# Antibody replacements against Meloidogyne 3-hydroxyisobutyryl-CoA hydrolase

The target is mitochondrial 3-hydroxyisobutyryl-CoA hydrolase from Meloidogyne, possibly a single domain of it.

Target sequence: MSPTSLKITFRQILLGKKLKFSEVFPIEFRLSQRFICDHDFHEGCRAILIDKDKNPKWQPSTLKEVSESKVEYYFSKFDEVEKELIV

Starting Fv, with heavy (HC) and light (LC) chains each numbered sequentially: VH: QVQLQQSGAELAKPGASVNLSCKASGYTFSDNRMHWVKQRPGQGLEWIGYILPYFGIISYNQQFKDKATLTADKSSSTAYMQLSRLTYEDSSVYYCAREYDEFDTDDGYIDVWGTGTTVTVSS VL: DVLMTQIPLSLPVSLGDQASISCRSSQNLLDSDYGQLLEWYLQKPGQSPKLLIYKASNRASGVPDRFSGSGSGTDFTLKISRVEAEDLGVYYCFQSNHIPYTFGSGTKLEIK

The predicted pose of the binder on its target:
Amino acid sequence: MSPTSLKITFRQILLGKKLKFSEVFPIEFRLSQRFICDHDFHEGCRAILIDKDKNPKWQPSTLKEVSESKVEYYFSKFDEVEKELIV
Amino acid sequence: QVQLQQSGAELAKPGASVNLSCKASGYTFSDNRMHWVKQRPGQGLEWIGYILPYFGIISYNQQFKDKATLTADKSSSTAYMQLSRLTYEDSSVYYCAREYDEFDTDDGYIDVWGTGTTVTVSS
Amino acid sequence: DVLMTQIPLSLPVSLGDQASISCRSSQNLLDSDYGQLLEWYLQKPGQSPKLLIYKASNRASGVPDRFSGSGSGTDFTLKISRVEAEDLGVYYCFQSNHIPYTFGSGTKLEIK
Repeated sequence: MSPTSLKITFRQILLGKKLKFSEVFPIEFRLSQRFICDHDFHEGCRAILIDKDKNPKWQPSTLKEVSESKVEYYFSKFDEVEKELIV
Repeated sequence: QVQLQQSGAELAKPGASVNLSCKASGYTFSDNRMHWVKQRPGQGLEWIGYILPYFGIISYNQQFKDKATLTADKSSSTAYMQLSRLTYEDSSVYYCAREYDEFDTDDGYIDVWGTGTTVTVSS
Repeated sequence: DVLMTQIPLSLPVSLGDQASISCRSSQNLLDSDYGQLLEWYLQKPGQSPKLLIYKASNRASGVPDRFSGSGSGTDFTLKISRVEAEDLGVYYCFQSNHIPYTFGSGTKLEIK
């Protein structure tokens, strides 16, 4: 599992304790939309499903290299540009 | 210790807008919902809505969704409420109030209230 | 919207009396995960509201034990076992189980 996905999943579990039911869907939608645009989603598909080498090259490659600002981005409100891209 | 310091009194004309602020200290601002409550002179309390600053998630009382706009600036630990298209009915004291969850679950409750901001709408 | 009915609207007392304030909600305030989503606040003249009781029966930090909350579902009570001068003001119940969140109309505790 990619370091980015691990760090975001861990943060989602911690924050999810604090979320009301009505708050969950907006957050899960943000995460899914950003994850499918991430390098590591496409690299995972390449390594497991397309090339089947089972040797994904994650970016970043370690948990420490996943910046706090990247994690916060995944959970943040969509900006106007992002809103225009969501179909 | 937790404190919510609200901006000073506002005098505005009908049709104008005002922006109220609520500066938080003594806790992690981004992790806790900030509520806004209206109190008309000599009357009870009306819940306007809340913002959860970390996520920018907002819940409005539908009565206020076209009147109030809630925002937050995490870097300054400040919540804002803009009131638009003011009428005499908007003359009130407005409170911010923090939701607290002692055990880091989602079963929080409003525990600390701001100092209040008086808005007076007069021609 | 959940209607929160407080009784009485005005409660004149002598210092040292017991006081009892009722709050009835039009809908059940029990959340299966979080308990009774009902709070009590006191607003003294010229001040902001202050939390007394959270989740129907828990005293907030610094609240004297002469204050107690009870009730479940739709019927809730705040009791003050021996009223002191600093207890005077307006008491509000508040529910956060159903959006929009709503306050009771208030009960003014005042000297006879």

All structures and binding outcomes here are computed predictions, not assay results.

## Trial 1: HC Leu52 to Phe, Phe55 to Thr and Phe103 to Ala

How do two CDR-H2 replacements and one in CDR-H3 compare with the starting design?

Result: Predicted affinity rises, and this variant becomes the reference. HC Leu52 only grazed target Leu19 and Glu23, whereas Phe packs against target Leu15. HC Thr55 gives up target Leu15, Leu19 and Phe75 but keeps Ile27, and its backbone hydrogen-bonds to Arg30 as before and now to Lys77. Position 103 makes no lasting contact either way. The relocated ring may cover the target's hydrophobic patch better.

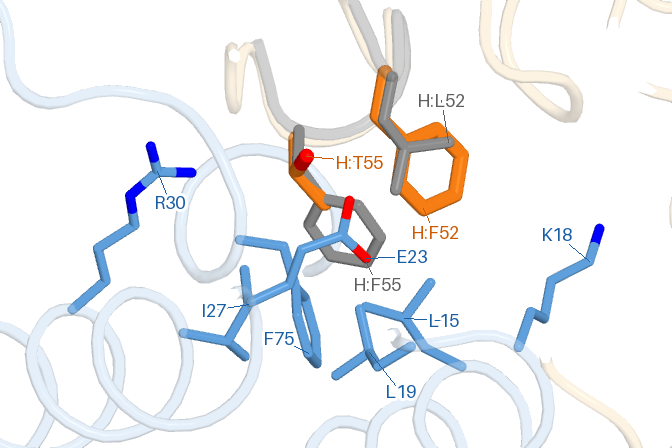
HC Phe55 to Thr and Leu52 to Phe near target Leu15, Ile27 and Arg30, with old side chains gray, new ones orange and target residues blue. Throughout, dashed lines are the polar contacts of just the one model drawn; a bond that most other predictions lack is treated as absent in the text.

## Trial 2: HC Gly108 to Leu and LC Tyr34 to Ser

What follows from enlarging a CDR-H3 residue and shrinking one in CDR-L1?

Result: The pair outperforms the reference in silico and is carried forward. HC Leu108 rests against target Lys18, which Gly did not reach, while HC Asp106 loses a backbone hydrogen bond to target Lys17. Neither residue at LC 34 holds a contact. Packing along the lysine's hydrocarbon stem plausibly supplies the gain.

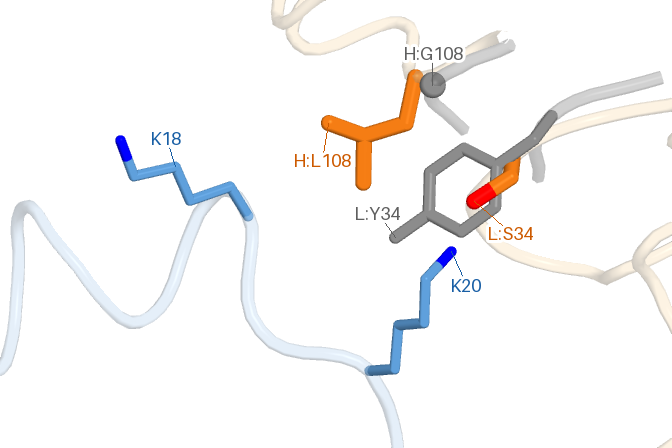
HC Gly108 to Leu and LC Tyr34 to Ser, with target Lys18 and Lys20.

## Trial 3: HC Tyr50 to Trp, Tyr54 to Thr and Ile57 to Thr

How does CDR-H2 respond to one larger and two smaller side chains?

Result: Predicted affinity falls sharply, and no reliable pose emerges. In the reference, HC Tyr50 hydrogen-bonds to target Glu23 and packs against it and Lys20. HC Tyr54 hydrogen-bonds to target Arg11 and lies against Glu72 and Phe75, while HC Ile57 touches target Glu23 and Ile27. The threonines are probably too short to substitute.

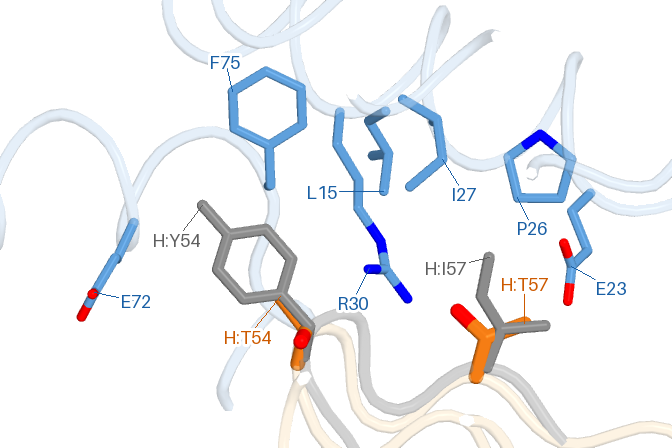
HC Tyr54 to Thr and Ile57 to Thr, overlaid on the reference pose near target Glu23, Ile27 and Phe75.

## Trial 4: HC Arg33 to Lys and Glu99 to Arg

What happens when CDR-H1 keeps a charge and CDR-H3 reverses one?

Result: The pair is expected to hurt badly. HC Lys33 retains arginine's salt bridge to target Glu23 and hydrogen bond to the Lys18 backbone, but no longer packs against Lys20. HC Glu99 formed a salt bridge with target Lys20, whereas Arg finds no steady partner. Losing that charge pairing is a likely cause.

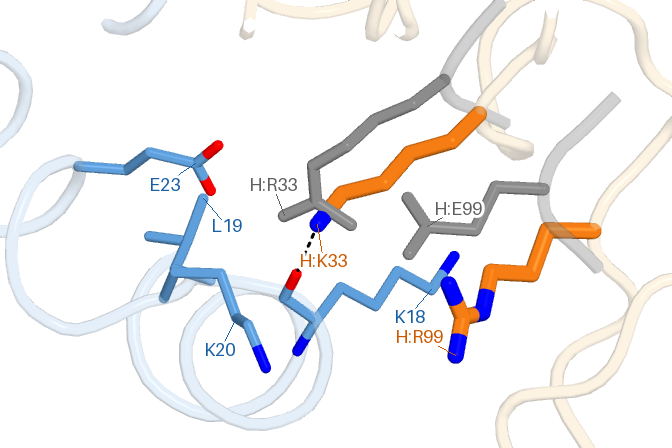
HC Arg33 to Lys and Glu99 to Arg, with target Lys18, Lys20 and Glu23.

## Trial 5: HC Tyr50 to Phe and Tyr54 to Gly

What if one CDR-H2 tyrosine loses its hydroxyl and another its whole side chain?

Result: The variant underperforms severely in silico, with no dependable pose. HC Phe50 lacks the group that bonded to target Glu23, and HC Gly54 has nothing to lay against target Glu72 and Phe75. Either loss could be responsible.

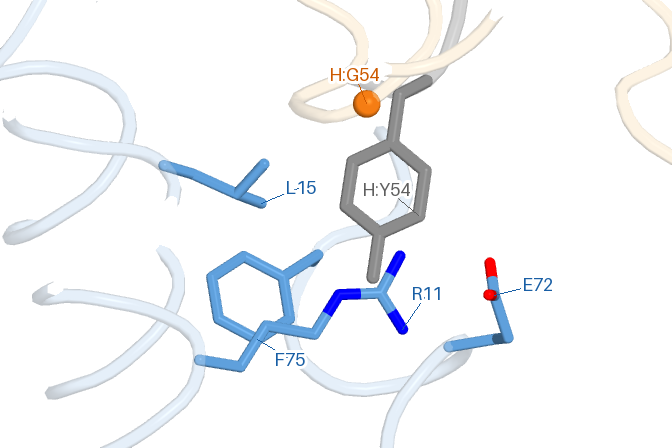
HC Tyr54 to Gly, with target Arg11, Glu72 and Phe75.

## Trial 6: HC Asp31 to Ser, Glu102 to Asp and Leu108 to Phe

How do these CDR-H1 and CDR-H3 replacements fare together?

Result: Predicted affinity is essentially unchanged, so the reference stays. HC 31 bonds to target Lys18 through its own backbone, which Ser preserves. HC Phe108 packs against that lysine as Leu did, and HC 102 has no stable contact in either form.

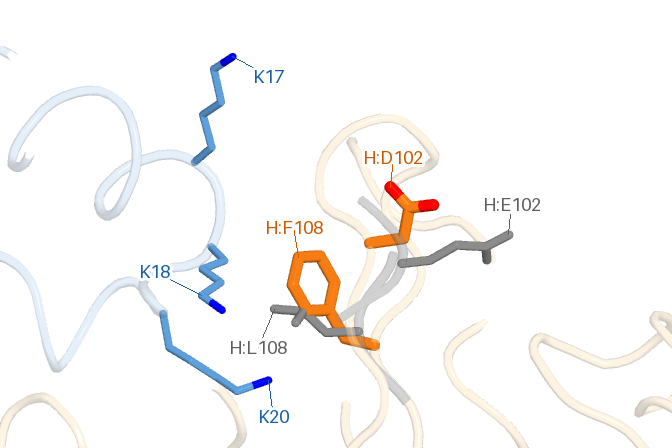
HC Leu108 to Phe and Glu102 to Asp, with target Lys17, Lys18 and Lys20.

## Trial 7: HC Asp31 to Ile and Tyr50 to Phe

What is the effect of making CDR-H1 and CDR-H2 more hydrophobic?

Result: Predicted affinity falls. HC Ile31 keeps the backbone bond to target Lys18. HC Phe50 still touches target Lys20 but loses both packing and hydrogen bonding with Glu23. Since position 31 accepted Ser, the missing hydroxyl is the likelier cause.

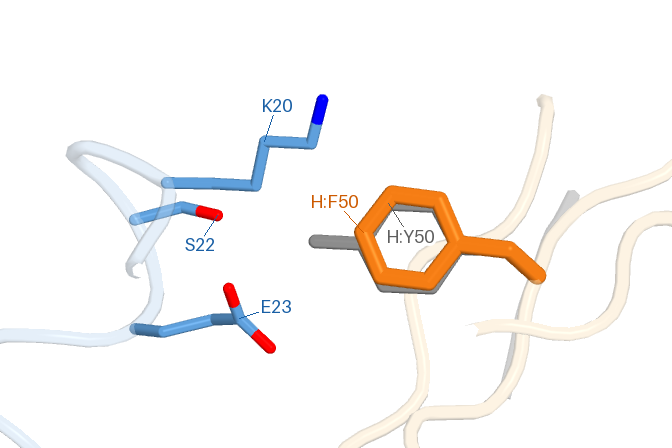
HC Tyr50 to Phe, with target Lys20, Ser22 and Glu23.

## Trial 8: HC Arg33 to Gly and Thr55 to Phe

What comes of removing a CDR-H1 side chain while restoring the original residue at 55?

Result: A large drop in affinity is predicted, and the model cannot place the antibody reliably. HC Gly33 cannot reproduce arginine's bonds to target Lys18 and Glu23. HC Phe55, replacing Thr beside target Ile27, might also crowd HC Phe52.

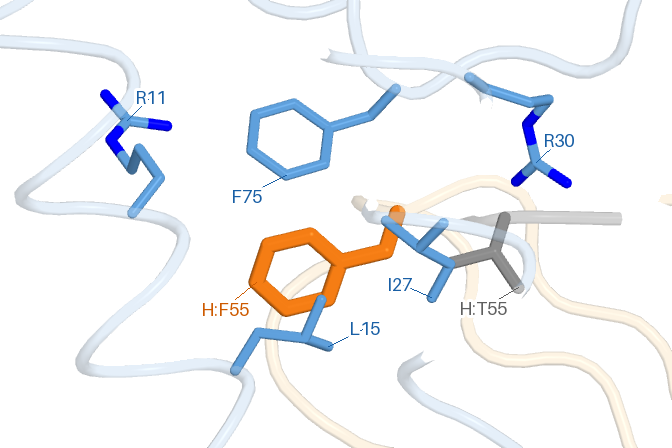
HC Thr55 to Phe, with target Leu15, Ile27 and Arg30.

## Trial 9: HC Arg33 to Trp and Glu99 to Asp

How does an aromatic in CDR-H1 combine with a shorter acid in CDR-H3?

Result: This design falls far behind the reference in silico, leaving its pose uncertain. HC Trp33 has no charge to pair with target Glu23, and HC Asp99 may be too short to reach target Lys20.

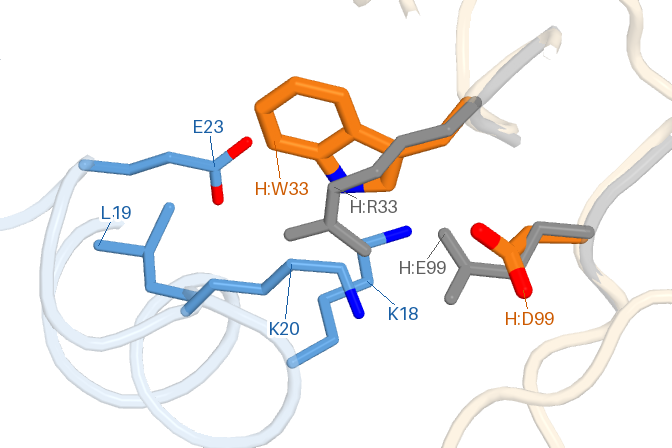
HC Arg33 to Trp and Glu99 to Asp, overlaid on the reference pose near target Lys20 and Glu23.

## Trial 10: HC Tyr50 to Thr and Asp106 to Asn

What do a smaller hydroxyl residue in CDR-H2 and an amide in CDR-H3 do?

Result: They are expected to hurt. HC Thr50 loses tyrosine's hold on target Lys20 and Glu23, and HC Asn106 loses a marginal contact with target Lys17. The salt bridge from HC Glu99 to target Lys20 also disappears. A hydroxyl at 50 apparently needs the ring's reach.

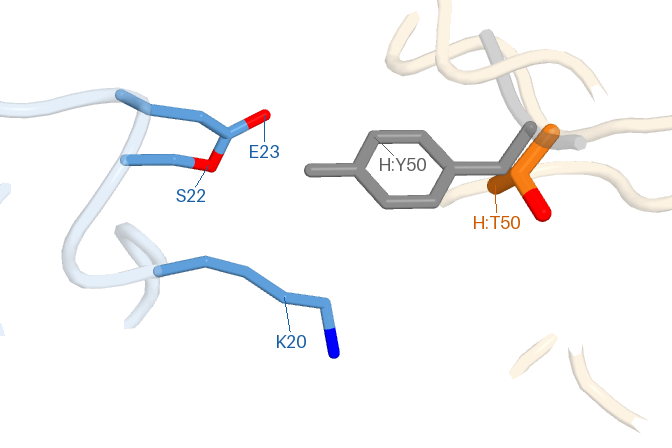
HC Tyr50 to Thr, with target Lys20, Ser22 and Glu23.

## Trial 11: HC Arg33 to Glu and Asp101 to Tyr

How does a CDR-H1 charge reversal fare alongside a new CDR-H3 ring?

Result: The variant underperforms in silico. HC Glu33 forms a salt bridge with target Lys20 but sits near the like-charged Glu23, which loses its bonds to HC 33 and Tyr50. HC Tyr101 packs against target Lys17 and Lys18, giving up aspartate's salt bridge to Lys18. The new pairing with Lys20 seems not to offset these losses.

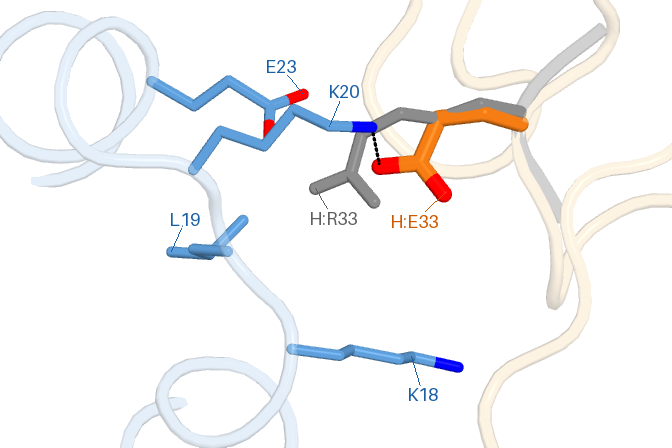
HC Arg33 to Glu, with target Lys18, Lys20 and Glu23.

## Trial 12: HC Asp101 to Ser and LC Ser34 to Phe

What follows from removing a CDR-H3 charge and adding a CDR-L1 ring?

Result: Predicted affinity rises, making this the new reference. HC Ser101 still touches target Lys18, without the salt bridge. LC Phe34 packs against target Lys18 and Leu19, where Ser had no steady contact. LC Tyr101 gains a hydrogen bond to target Lys20 and HC Ala103 reaches target Leu14, while HC Phe52 and Leu108 leave Lys18. Recruiting the light chain may outweigh the lost contacts.

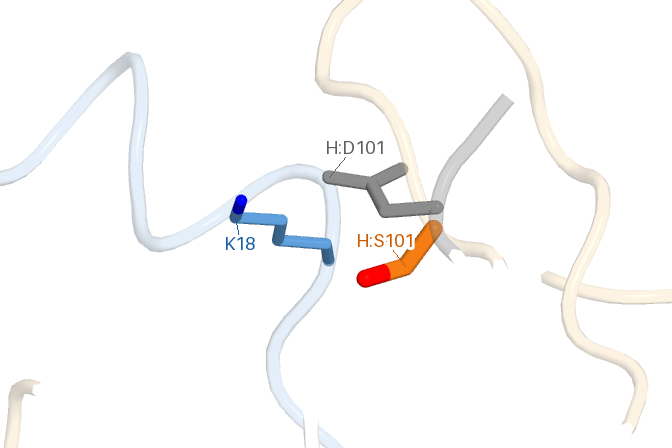
HC Asp101 to Ser, with target Lys18.

## Trial 13: HC Arg33 to Phe and Tyr54 to Arg

What if CDR-H1 takes an aromatic and CDR-H2 an arginine?

Result: Predicted affinity falls steeply, and the pose changes. HC Phe33 packs against target Leu14, Leu15 and Lys18, abandoning Glu23. HC Arg54 forms a salt bridge with target Glu72 but loses Leu15 and Phe75, and lies near Arg11, which probably repels it.

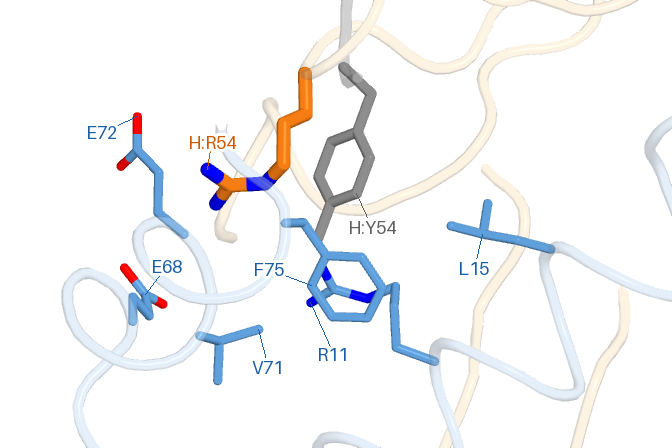
HC Tyr54 to Arg, with target Arg11, Glu72 and Phe75.

## Trial 14: HC Tyr50 to Ile, Phe52 to Tyr and Leu108 to Phe

How does redistributing aromatics across CDR-H2 and CDR-H3 turn out?

Result: The combination is expected to hurt greatly. HC Ile50 only brushes target Lys20 and loses Glu23. HC Tyr52 keeps target Leu15, and HC Phe108 touches target Lys18 as well as Lys20, while LC Phe34 loses Lys18. Position 50 is the main suspect, given its earlier variants.

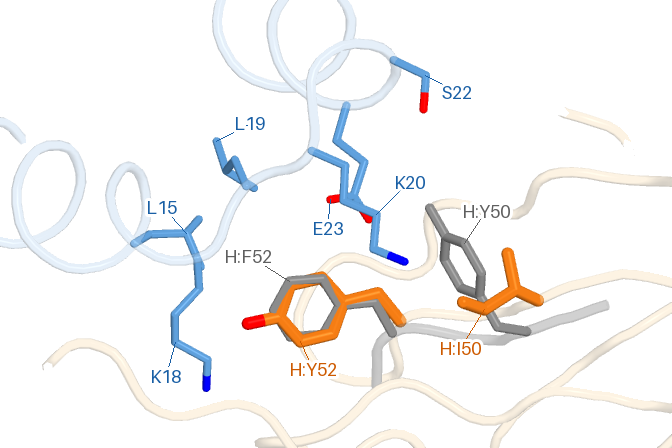
HC Phe52 to Tyr and Tyr50 to Ile, with target Leu15, Lys20 and Glu23.

## Trial 15: HC Arg33 to Gly and Ser101 to Val

How does glycine in CDR-H1 pair with a branched residue in CDR-H3?

Result: The pair underperforms by a wide margin in silico, with no trustworthy pose. HC Gly33 again removes the partner of target Glu23, the probable cause. The effect of HC Val101 beside target Lys18 cannot be separated out.

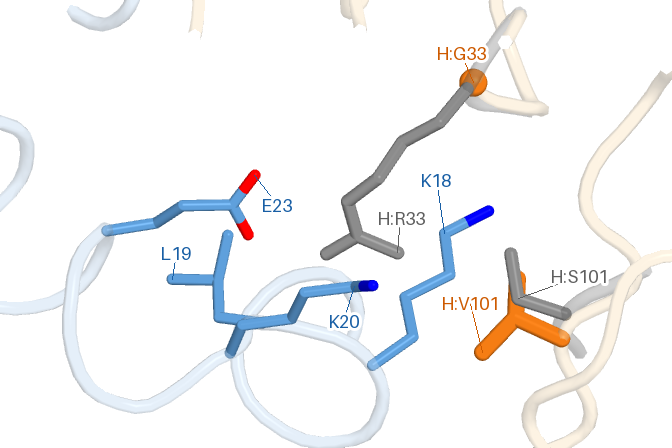
HC Arg33 to Gly and Ser101 to Val, overlaid on the reference pose near target Lys18 and Glu23.

## Trial 16: HC Arg33 to Thr and LC Tyr101 to Glu

What do a small polar residue in CDR-H1 and an acid in CDR-L3 bring?

Result: Predicted affinity plunges, and no convincing pose is found. LC Glu101 could in principle pair with target Lys20, to which Tyr hydrogen-bonded. HC Thr33, however, is neutral and probably too short to span target Lys18 and Glu23.

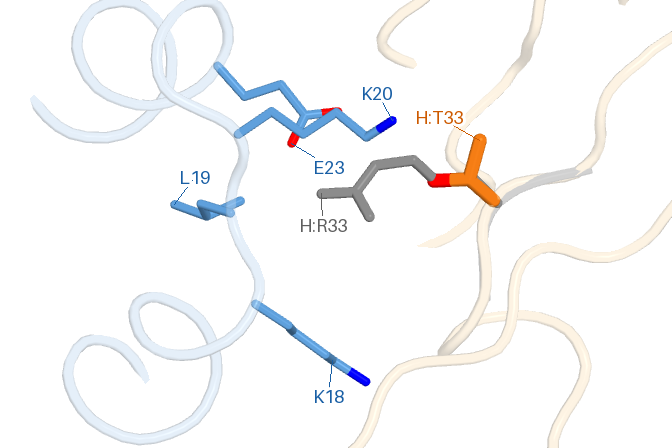
HC Arg33 to Thr, overlaid on the reference pose near target Lys18, Lys20 and Glu23.

## Trial 17: HC Arg33 to Asn and Ala103 to Phe

What happens with an amide in CDR-H1 and the original ring back in CDR-H3?

Result: Modelled affinity ends far below the reference. HC Asn33 hydrogen-bonds to target Glu23 but loses the salt bridge and the Lys18 backbone bond, and HC Glu99 releases target Lys20. HC Phe103 adds target Lys18 to alanine's contacts with Leu14 and Lys17, apparently too little compensation.

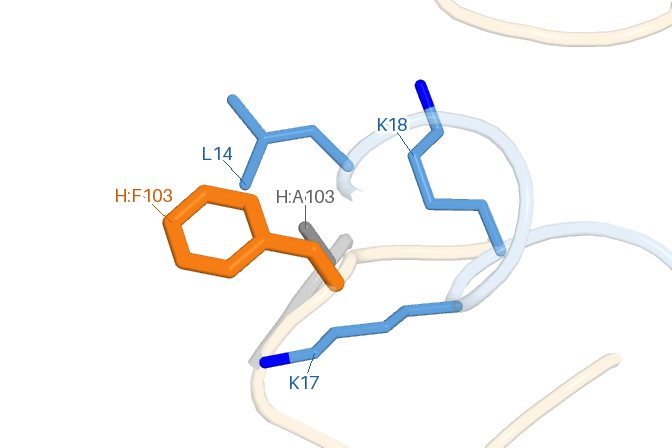
HC Ala103 to Phe, with target Leu14, Lys17 and Lys18.

## Trial 18: HC Asp31 to Glu, Arg33 to Gly and Thr55 to Asn

How do two CDR-H1 replacements and one in CDR-H2 fare?

Result: They are expected to hurt severely, and the antibody binds in a different modelled pose. HC Gly33 holds no contact, and HC Glu31 leaves target Lys18 for the like-charged Glu68. HC Asn55 trades target Ile27 and Arg30 for glancing contacts with Leu15 and Phe75. Losing the arginine may let the interface slip.

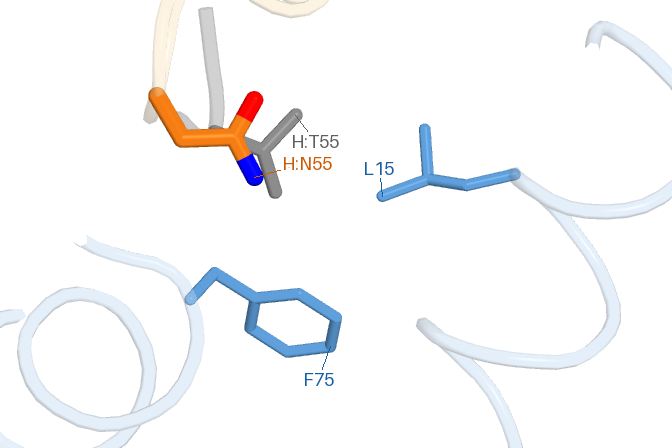
HC Thr55 to Asn, with the old binder overlaid on the new pose near target Leu15 and Phe75.

## The final design

The best design comes from trial 12. It carries HC Phe52, Thr55, Ser101, Ala103 and Leu108, plus LC Phe34. It far outperforms the start in silico, with moderate confidence in its predicted interface.

Final sequence: VH: QVQLQQSGAELAKPGASVNLSCKASGYTFSDNRMHWVKQRPGQGLEWIGYIFPYTGIISYNQQFKDKATLTADKSSSTAYMQLSRLTYEDSSVYYCAREYSEADTDDLYIDVWGTGTTVTVSS VL: DVLMTQIPLSLPVSLGDQASISCRSSQNLLDSDFGQLLEWYLQKPGQSPKLLIYKASNRASGVPDRFSGSGSGTDFTLKISRVEAEDLGVYYCFQSNHIPYTFGSGTKLEIK

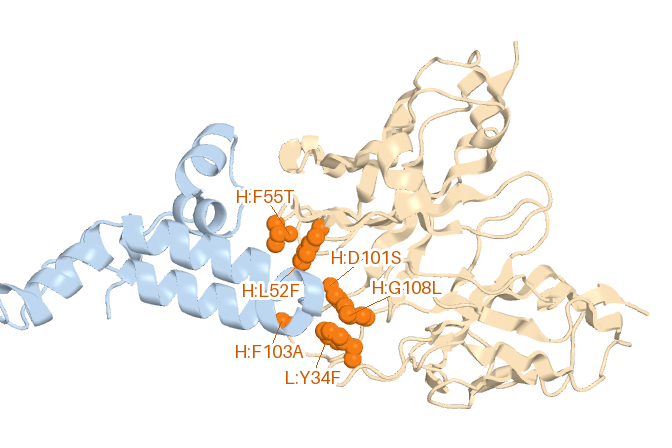
The final complex, with the target pale blue, the binder pale orange and side chains that differ from the start as orange spheres.

## What this target wants from a binder

The predictions favor a polar network around target Lys18, Lys20 and Glu23. HC Arg33 supplies a long, positive side chain linking the Lys18 backbone to Glu23, HC Tyr50 a ring and hydroxyl for Glu23, and HC Glu99 an acid for Lys20, which LC Tyr101 also bonds.

Beside this network, they favor HC Tyr54 against target Arg11, Glu72 and Phe75, HC Phe52 on target Leu15, and compact HC Thr55 with hydrophobic Ile57 on target Ile27. Nonpolar packing from HC Ala103, HC Leu108 and LC Phe34 suits target Leu14 and the stretch from Lys17 to Lys20. HC 31 and 101 appear not to need a charge.

The predictions argue against replacing HC Arg33, Tyr50, Tyr54 or Glu99, and against placing like charges by target Glu23 or Arg11. Every trial combines replacements, so each position's role remains an inference.